Questions and answers on a nanobody for a RelE/ParE-family toxin

The site studied here poses a mixed chemical problem. Water-shunning side chains lie next to charged ones of both signs, spread over several helices and a strand. A binder has to cover the greasy parts without burying its own charges unpaired, and must also find partners for the target's polar groups. The target is a toxin of the RelE/ParE family from Bacteroidota, and the binder is a nanobody, whose three variable loops do most of the touching. Every structure and every verdict below is computed; none has been measured in a laboratory.

Target sequence: MKREIRLSKRAMQKLDSLLVYLEEEWSTKVKYEFVQKLDKSLKQIQKLPDSFPESEKIRGLRKCVVTKQTTVFYRYSEATIDVVTIFDNRKNPKSLKKETKE

Starting nanobody sequence: QVQLVETGGGLVQAGGSLRLSCAASGNILRFDLMGWYRQAPGKQRELVAAITNAGWVVYADSVQGRFTISRDNAKNAVYLQMNSLTPEDTAVYFCNARIRLGRRGRGAINYWGQGTQVTVSS

Modelled complex:
Amino acid sequence: MKREIRLSKRAMQKLDSLLVYLEEEWSTKVKYEFVQKLDKSLKQIQKLPDSFPESEKIRGLRKCVVTKQTTVFYRYSEATIDVVTIFDNRKNPKSLKKETKE
Amino acid sequence: QVQLVETGGGLVQAGGSLRLSCAASGNILRFDLMGWYRQAPGKQRELVAAITNAGWVVYADSVQGRFTISRDNAKNAVYLQMNSLTPEDTAVYFCNARIRLGRRGRGAINYWGQGTQVTVSS
Repeated sequence: MKREIRLSKRAMQKLDSLLVYLEEEWSTKVKYEFVQKLDKSLKQIQKLPDSFPESEKIRGLRKCVVTKQTTVFYRYSEATIDVVTIFDNRKNPKSLKKETKE
Repeated sequence: QVQLVETGGGLVQAGGSLRLSCAASGNILRFDLMGWYRQAPGKQRELVAAITNAGWVVYADSVQGRFTISRDNAKNAVYLQMNSLTPEDTAVYFCNARIRLGRRGRGAINYWGQGTQVTVSS
């Protein structure tokens, strides 16, 4: 069964900002390489959503490290993978609680 | 040039369903995001649903669970299945396609359809 990958509005906004940053401050190539890594990670989550560790700070939330700088936080159900945020790993961990509120 | 053509709008009773279609000229893989916005009289245009070229979706809170967006890359089309409609869903619905710009042109180029009216009667 293939779950639908849903991004929260916050996650989509974070993704848009990151892609703009990567293209402008690095290159179109770096942006595409990141998109490929993100796609691969989301497909891995989609196939085996239980294979990634749970967050110690936030119950029911799992994490997948995409790059050294970027982690996807998600929940899942039988039908969906719900990406709650795409988090910049350099930020203060306390901001994660704010980003994961509905 | 990019042309977006919406079909499927109309009048429906509350609790009913409609399916909107947006056909795009050219290959829709060039757009990083396609989707639907709506605008009711006197209100600002708001996002309803969007889908990336990888198939990742986002919904407005007010439609989540009732609306489903999908894309068919071979037909260059995006669809919005709208179930359990209420009068608050009454609006003009616009198809949107976005190409994100790099370097000089920060932000994006957005292409819009002409809009299709959806009216939900009580």

Residues are numbered sequentially along each chain as shown. In the starting model, Trp56 of the binder's second loop sits among target Ile5, Leu7, Leu15, Leu38, Asp39 and Leu42. Its neighbour Val57 lies against target Glu4 and Arg6, and its backbone hydrogen-bonds with the backbone of target Ile5 and Leu7. Val58 touches target Lys9 and Met12, Thr52 touches Met12, and Tyr59 touches Arg6. In the third loop, Arg98 and Arg100 form salt bridges with target Asp16, and Arg100 also rests on Val20. Asp32, in the first loop, is close to Asp16, a like charge.

Each mutant is built from the reference, the best design so far. A mutant predicted to bind better becomes the new reference; otherwise the reference stays.

1. Q: Leucine replaces Gly55, alanine replaces Trp56 and leucine replaces Arg98. Gly55 has no steady target contact, Trp56 fills the greasy patch from Ile5 to Leu42, and Arg98 pairs with target Asp16. Would you expect these substitutions to help the binder engage the target?
A: No, they are predicted to hinder engagement severely, and the starting design remains the reference. The model finds no reliable placement for this mutant, so there are no new contacts to read. Losing both a large aromatic side chain and a charge partner is a likely cause, but the three substitutions cannot be separated.

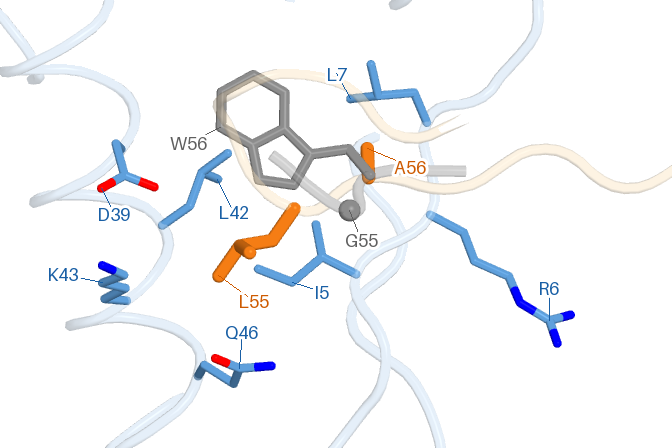
Alanine in place of Trp56 and leucine in place of Gly55, with old side chains gray, new ones orange, and target residues including Ile5, Leu7, Asp39 and Leu42 blue. Only one of the repeated predictions is pictured each time, with dashes for its possible hydrogen bonds; the description keeps to bonds found in a majority of the models.

2. Q: Tyrosine replaces Trp56 and isoleucine replaces Val57. Trp56 covers the greasy patch; Val57 lies against target Glu4 and Arg6 and shares backbone hydrogen bonds with Ile5 and Leu7. Is this mutant worse at binding than the reference?
A: Yes, it is predicted to be far worse, and the reference stands. Again no dependable pose emerges. Tyrosine is smaller and more polar than tryptophan, and isoleucine is bulkier than valine; either change may be to blame, and this mutant cannot say which.

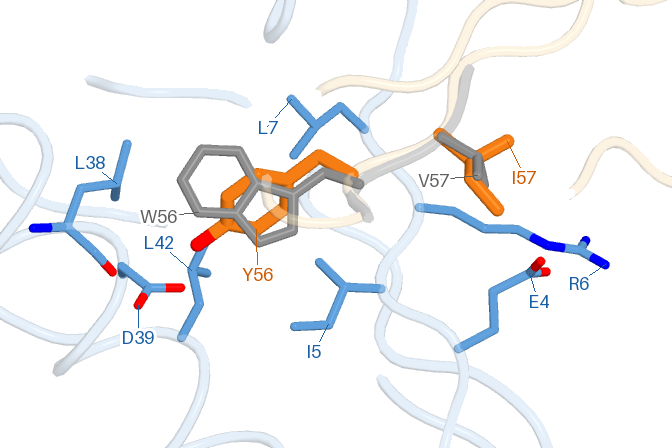
Tyrosine in place of Trp56 and isoleucine in place of Val57, laid onto the earlier design's pose, near target Glu4, Ile5, Arg6, Leu7 and Leu42.

3. Q: Leucine replaces Gly105 and histidine replaces Asn110, both in the third loop. Neither original residue has a steady target contact. Pick the right word for this mutant's binding: stronger or weaker?
A: Stronger, by prediction, and this mutant becomes the new reference. Neither new side chain steadily touches the target in the model. Elsewhere, the binder's Leu33 now rests on target Met12, while Val58 gives up that same residue. These contacts do not really explain the gain, nor do they show which substitution brings it.

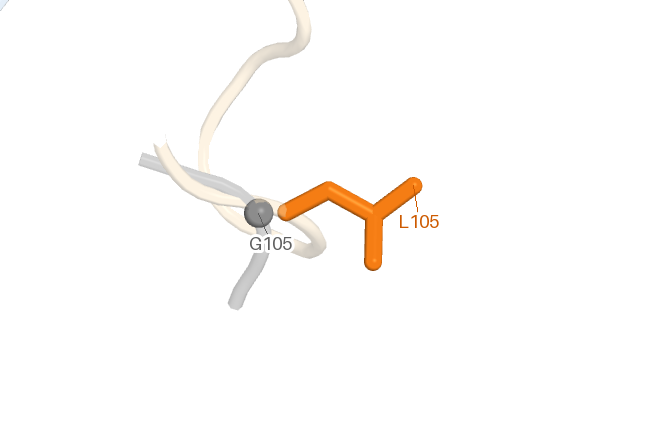
Leucine in place of Gly105, with no target residue close enough to be drawn.

4. Q: Consider threonine in place of Val57, the residue beside target Glu4 and Arg6 whose backbone bonds with Ile5 and Leu7. Does it raise, lower or preserve binding to the target?
A: It is predicted to lower binding sharply, so the reference is unchanged. The interface is no longer modelled with confidence. Threonine is close to valine in size but carries a polar hydroxyl, so this position probably prefers a purely greasy side chain.

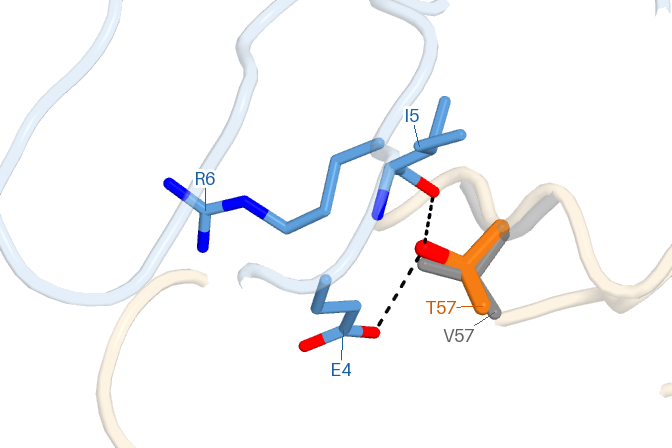
Threonine in place of Val57, near target Glu4, Ile5 and Arg6.

5. Q: Tyrosine now replaces the same Val57, with the same contacts at stake. Can this substitution be regarded as beneficial for engagement of the target?
A: No, it is predicted to be strongly detrimental, and the reference is kept. The model cannot settle on a pose. Tyrosine is much larger than valine and adds a hydroxyl; the space here is probably too tight for it.

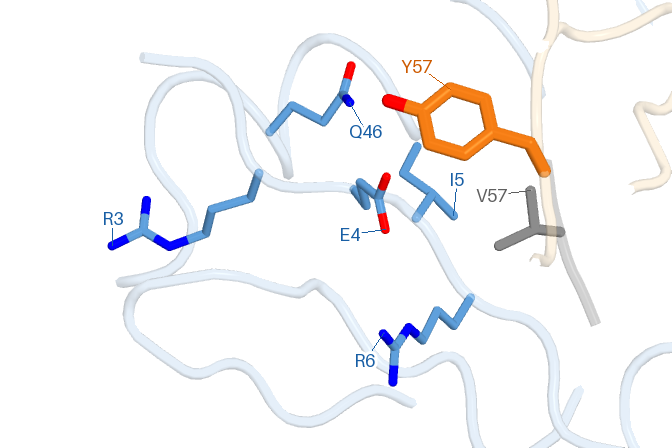
Tyrosine in place of Val57, near target Arg3, Glu4, Ile5, Arg6 and Gln46.

6. Q: Serine replaces Val58, which lies against target Lys9 in the reference. Would you expect this to help the binder engage the target?
A: No, it is predicted to hinder engagement, plainly though not drastically; the reference stays. The serine side chain gains a hydrogen bond to the backbone of target Leu7. Meanwhile Leu33 loses Met12, Trp56 loses Ile5, and Val57 loses its backbone bond with Ile5. One new polar contact probably does not repay the lost greasy surface.

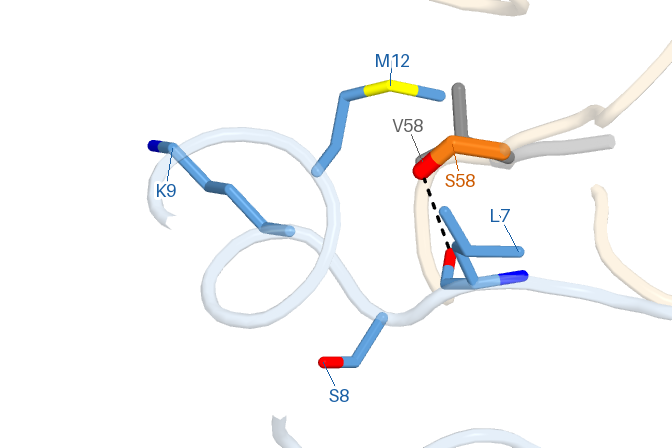
Serine in place of Val58, near target Leu7, Ser8, Lys9 and Met12.

7. Q: Isoleucine replaces Leu33, serine replaces Thr52 and phenylalanine replaces Val57. Leu33 rests on target Met12, Thr52 only grazes it, and Val57 holds its place beside Glu4 and Arg6 with backbone bonds to Ile5 and Leu7. Is this mutant worse at binding than the reference?
A: Yes, far worse by prediction, and it is not carried forward. No trustworthy arrangement is found. Phenylalanine is much bulkier than valine, which may matter most, but the other two substitutions could share the cost.

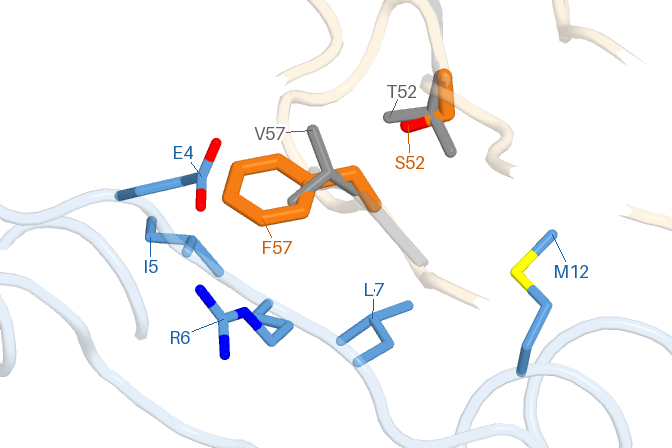
Phenylalanine in place of Val57 and serine in place of Thr52, laid onto the earlier design's pose, near target Glu4, Ile5, Arg6, Leu7 and Met12.

8. Q: Aspartate replaces Leu33, whose greasy side chain sits on target Met12. Pick the right word for this mutant's binding: stronger or weaker?
A: Weaker, and by a large margin in the prediction; the reference holds. The new aspartate comes close to target Asp16, while neighbouring Asp32 no longer does. A negative charge facing another, in place of a greasy contact, is a likely reason.

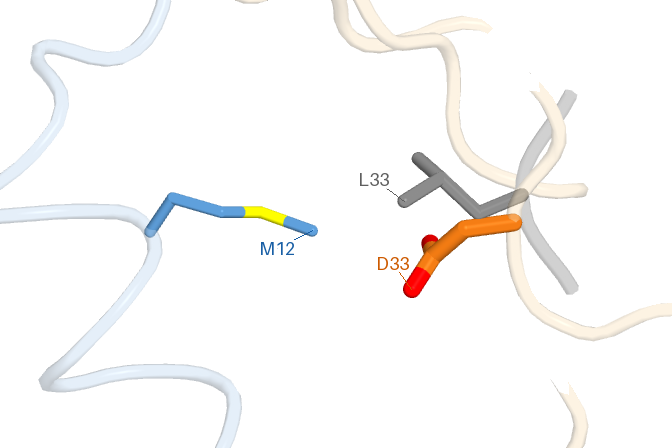
Aspartate in place of Leu33, near target Met12.

9. Q: Consider glycine in place of Leu33, which again removes the side chain resting on target Met12, this time without adding charge. Does it raise, lower or preserve binding to the target?
A: It is predicted to lower binding greatly, so the reference remains. Glycine makes no steady contact. Val58 picks up Met12 and Asp32 moves away from Asp16, but Val57 loses its backbone bond with Ile5. The missing greasy side chain is the likeliest cost, and Val58 does not seem to make it good.

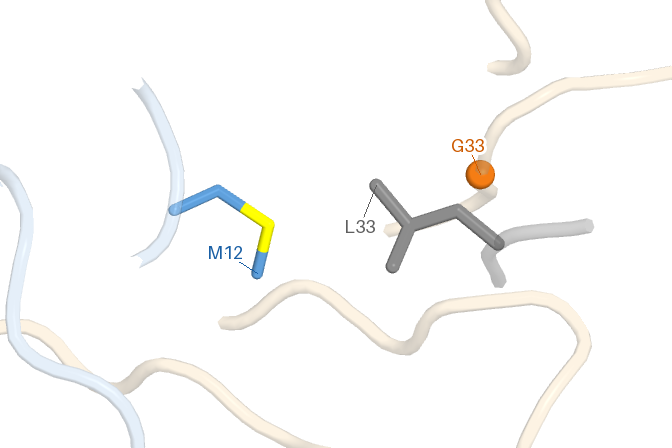
Glycine in place of Leu33, near target Met12.

10. Q: Lysine replaces Ala54, methionine replaces Arg100 and glycine replaces Arg103. Ala54 only brushes target Asp39; Arg100 forms a salt bridge with Asp16 and rests on Val20; Arg103 makes slight contact with Glu23 and Thr28. Can these substitutions be regarded as beneficial for engagement of the target?
A: Yes, together they are predicted to be beneficial, and this mutant is the new reference. Lys54 lies against Asp39, an opposite charge, which may help. Met100 lightly touches Glu23, Lys31 and Tyr32, and Gly103 lightly touches Val20 and Glu23. Nearby, Leu101 now rests on Leu19 and its backbone bonds to Lys31, while the backbone of Gly102 bonds to Asp16. The share of each substitution is unknown.

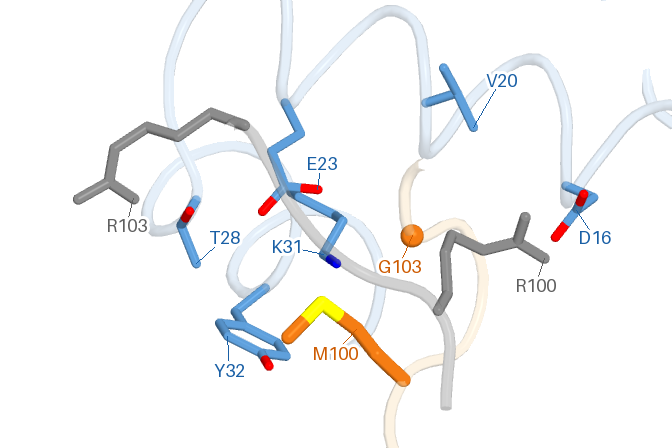
Methionine in place of Arg100 and glycine in place of Arg103, near target Asp16, Val20, Glu23, Lys31 and Tyr32.

11. Q: Methionine replaces Leu33 and histidine replaces Tyr59. Leu33 now has only a light touch on target Met12; Tyr59 hydrogen-bonds to Glu4 and lies on Arg6. Would you expect these substitutions to help the binder engage the target?
A: No, they are predicted to hinder engagement, and the reference stays. Met33 settles more firmly on Met12, but His59 merely grazes Lys9 and loses both tyrosine contacts. That loss probably outweighs the gain, although the pair is not separated.

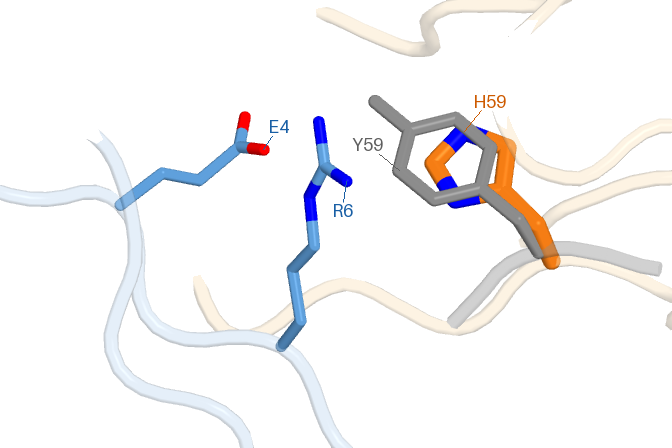
Histidine in place of Tyr59, near target Glu4 and Arg6.

12. Q: Arginine replaces Trp56, isoleucine replaces Val57 and glutamate replaces Tyr59. The originals cover the greasy patch, line the strand beside Glu4 and Arg6, and hydrogen-bond to Glu4, respectively. Is this mutant worse at binding than the reference?
A: Yes, the computed result is far worse, and the reference is retained. The model gives no firm placement. A charged arginine suits a greasy patch poorly, which is a plausible contributor, but three neighbouring substitutions cannot be told apart.

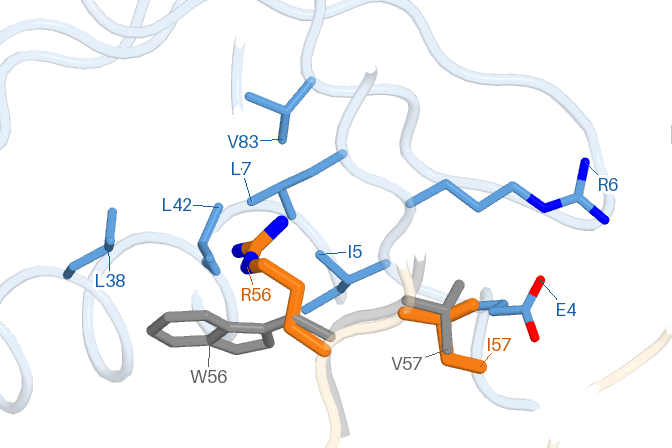
Arginine in place of Trp56 and isoleucine in place of Val57, laid onto the earlier design's pose, near target Glu4, Ile5, Leu7, Leu38 and Leu42.

13. Q: Serine replaces Thr52, proline replaces Val58 and leucine replaces Gly102. Thr52 skims target Met12, Val58 lies against Lys9, and the backbone of Gly102 hydrogen-bonds to Asp16. Pick the right word for this mutant's binding: stronger or weaker?
A: Weaker, with a large predicted drop, and the reference does not change. No convincing pose results. Proline restricts the backbone, and leucine adds bulk where there was none; either could disturb its loop, and the mutant does not show which does.

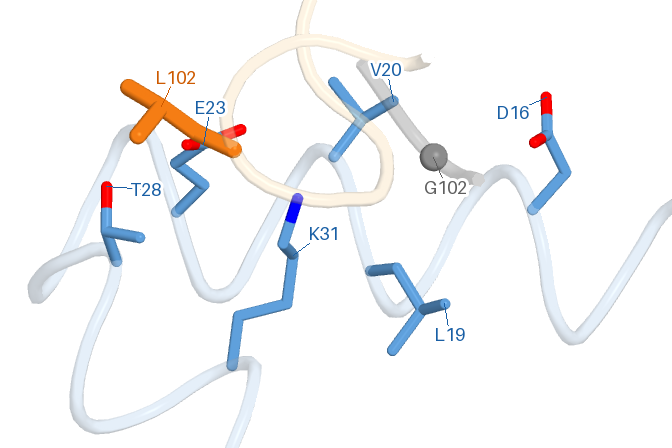
Leucine in place of Gly102, laid onto the earlier design's pose, near target Asp16, Leu19, Val20, Glu23 and Lys31.

14. Q: Consider histidine in place of Lys54 together with leucine in place of Trp56. Lys54 lies against target Asp39; Trp56 reaches Ile5, Leu7, Leu15, Leu38, Asp39 and Leu42. Do they raise, lower or preserve binding to the target?
A: They are predicted to lower it heavily, so the reference is kept. The interface cannot be modelled reliably. Leucine is greasy but much smaller than tryptophan, so it probably leaves part of the patch uncovered; the histidine's effect remains unknown.

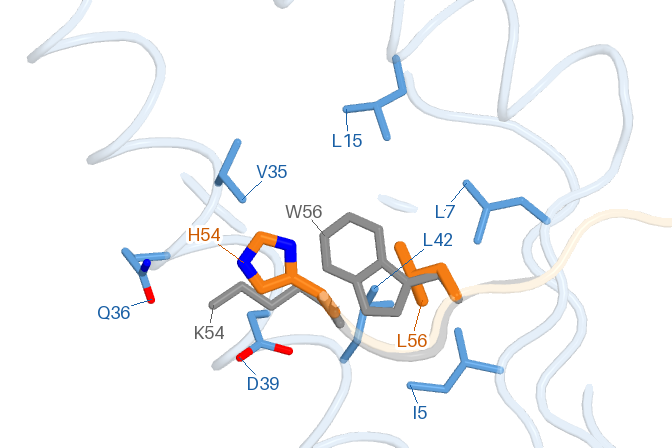
Leucine in place of Trp56 and histidine in place of Lys54, laid onto the earlier design's pose, near target Ile5, Leu7, Leu15, Asp39 and Leu42.

15. Q: Proline alone replaces Val58, the residue lying against target Lys9. Can this substitution be regarded as beneficial for engagement of the target?
A: No, it is predicted to be highly detrimental, and the reference stands. No secure pose is found. Because proline is still greasy, its rigid backbone is the likelier problem. This single substitution is enough for a collapse as large as the one in mutant 13.

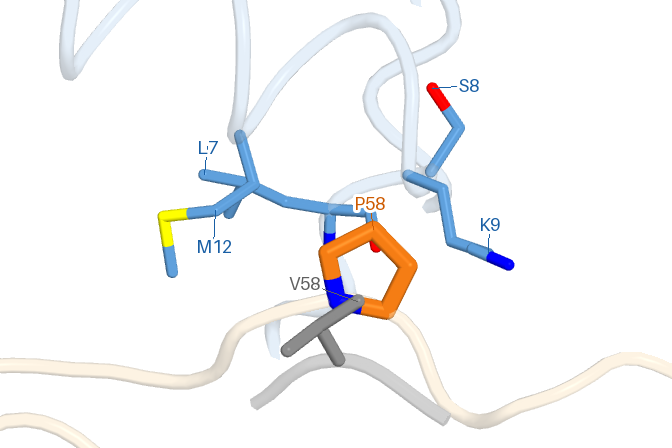
Proline in place of Val58, laid onto the earlier design's pose, near target Leu7, Ser8, Lys9 and Met12.

16. Q: Asparagine replaces Leu33, leucine replaces Val58 and glycine replaces Arg104. Leu33 brushes target Met12, Val58 lies against Lys9, and Arg104 forms a salt bridge with Glu24. Would you expect these substitutions to help the binder engage the target?
A: Neither help nor harm: predicted engagement seems about unchanged, and the reference stays. The pose shifts. Asn33 hydrogen-bonds to Asp16, Leu58 touches Lys9 and Met12, and Gly104 only skims Glu24. Asp32 gains a salt bridge with Lys31, Thr52 reaches Met12 and Lys54 reaches Val35, but Tyr59 loses Glu4, and Leu101 loses both Leu19 and its backbone bond to Lys31. Gains and losses may roughly cancel.

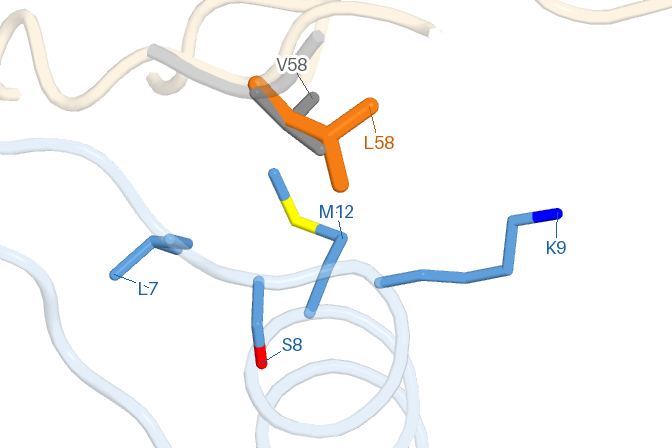
Leucine in place of Val58, near target Leu7, Ser8, Lys9 and Met12.

17. Q: Tyrosine replaces Trp56 and histidine replaces Arg104. Trp56 covers the greasy patch, and Arg104 pairs with target Glu24. Is this mutant worse at binding than the reference?
A: Yes, it is predicted to be far worse, and it is set aside. The pose shifts. Tyr56 keeps Ile5, Leu7, Asp39 and Leu42, adding a hydrogen bond to Asp39, but misses Leu15 and Leu38; His104 just touches Glu23. Val58 gains Leu7 and Leu101 gains Val35, while Tyr59 loses its bond to Glu4 and Gly102 its backbone bond to Asp16. The smaller ring may cover too little, though histidine could contribute.

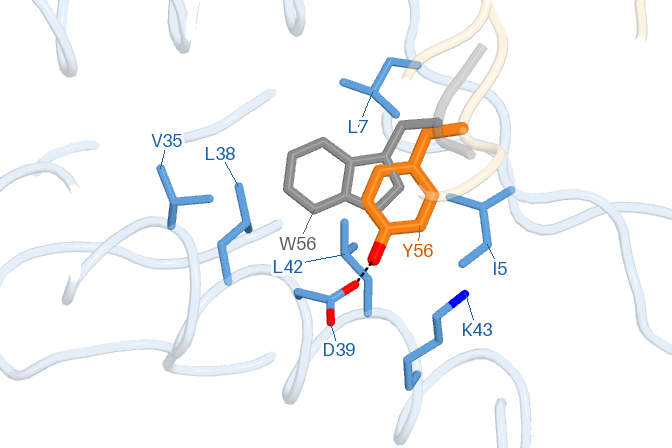
Tyrosine in place of Trp56, near target Ile5, Leu7, Leu38, Asp39 and Leu42.

18. Q: Isoleucine replaces Val58, which lies against target Lys9. Pick the right word for this mutant's binding: stronger or weaker?
A: Neither; the two are predicted to be about equal, and the reference is unchanged. Ile58 keeps Lys9 and adds Met12. Isoleucine resembles valine in shape and greasiness, which probably explains why it is tolerated, but the extra contact brings no visible gain.

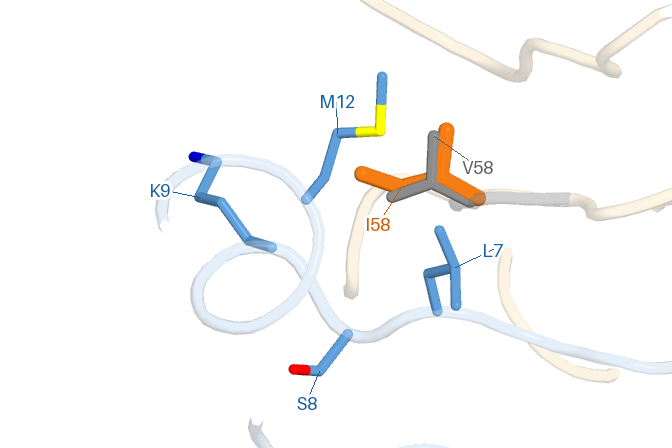
Isoleucine in place of Val58, near target Leu7, Ser8, Lys9 and Met12.

19. Q: Consider tryptophan in place of Arg104, which forms a salt bridge with target Glu24. Does it raise, lower or preserve binding to the target?
A: It is predicted to raise binding, and this mutant becomes the reference. Trp104 lies across Met12, Leu15 and Leu19, and its backbone hydrogen-bonds to Asp16. Lys54 gains Val35, and Met100 gains Leu19 and Tyr32; Trp56 gives up Leu15, and Leu101 loses Leu19 and its backbone bond to Lys31. A broad aromatic side chain probably suits this greasy surface better than a charged one.

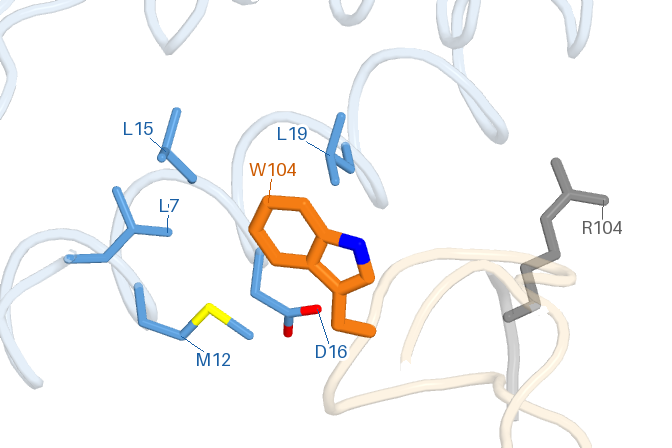
Tryptophan in place of Arg104, with the old binder laid onto the new pose, near target Leu7, Met12, Leu15, Asp16 and Leu19.

The last reference is the best design overall, predicted to bind far better than the starting nanobody. It carries Lys54, Met100, Gly103, Trp104, Leu105 and His110.

Final nanobody sequence: QVQLVETGGGLVQAGGSLRLSCAASGNILRFDLMGWYRQAPGKQRELVAAITNKGWVVYADSVQGRFTISRDNAKNAVYLQMNSLTPEDTAVYFCNARIMLGGWLRGAIHYWGQGTQVTVSS

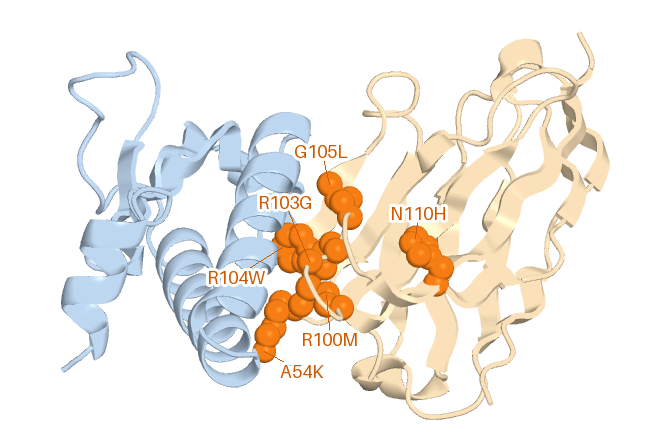
The whole final complex, with the target pale blue, the binder pale orange, and the side chains that differ from the start shown as orange spheres.

What this target wants from a binder

The predictions favor a greasy core flanked by a few well-placed polar contacts. Position 56 appears to need tryptophan: alanine, leucine, tyrosine and arginine all accompany large losses, though always alongside other substitutions. Position 57 favors valine itself. Threonine and tyrosine each fail alone, and isoleucine and phenylalanine fail in company, so both polarity and added bulk look risky beside the target's strand.

At position 58, valine or isoleucine serves equally well; serine costs something and proline a great deal. Position 33 favors leucine over aspartate or glycine, although asparagine is tolerated in one combined mutant with a shifted pose. Tyrosine at 59 seems worth keeping for Glu4 and Arg6, but its replacements were never tested alone.

In the third loop, tryptophan at 104 is the clearest gain, covering Met12, Leu15 and Leu19. Leu105 touches Met12, Gln13 and Asp16 in the final model, and Arg106 forms a salt bridge with Asp16. Lys54, beside Val35 and Asp39, and Met100, on Leu19 and Tyr32, belong to a favorable set whose individual shares are unresolved.

The predictions advise against small or charged side chains in the greasy patch, negative charge near Asp16, and proline at 58.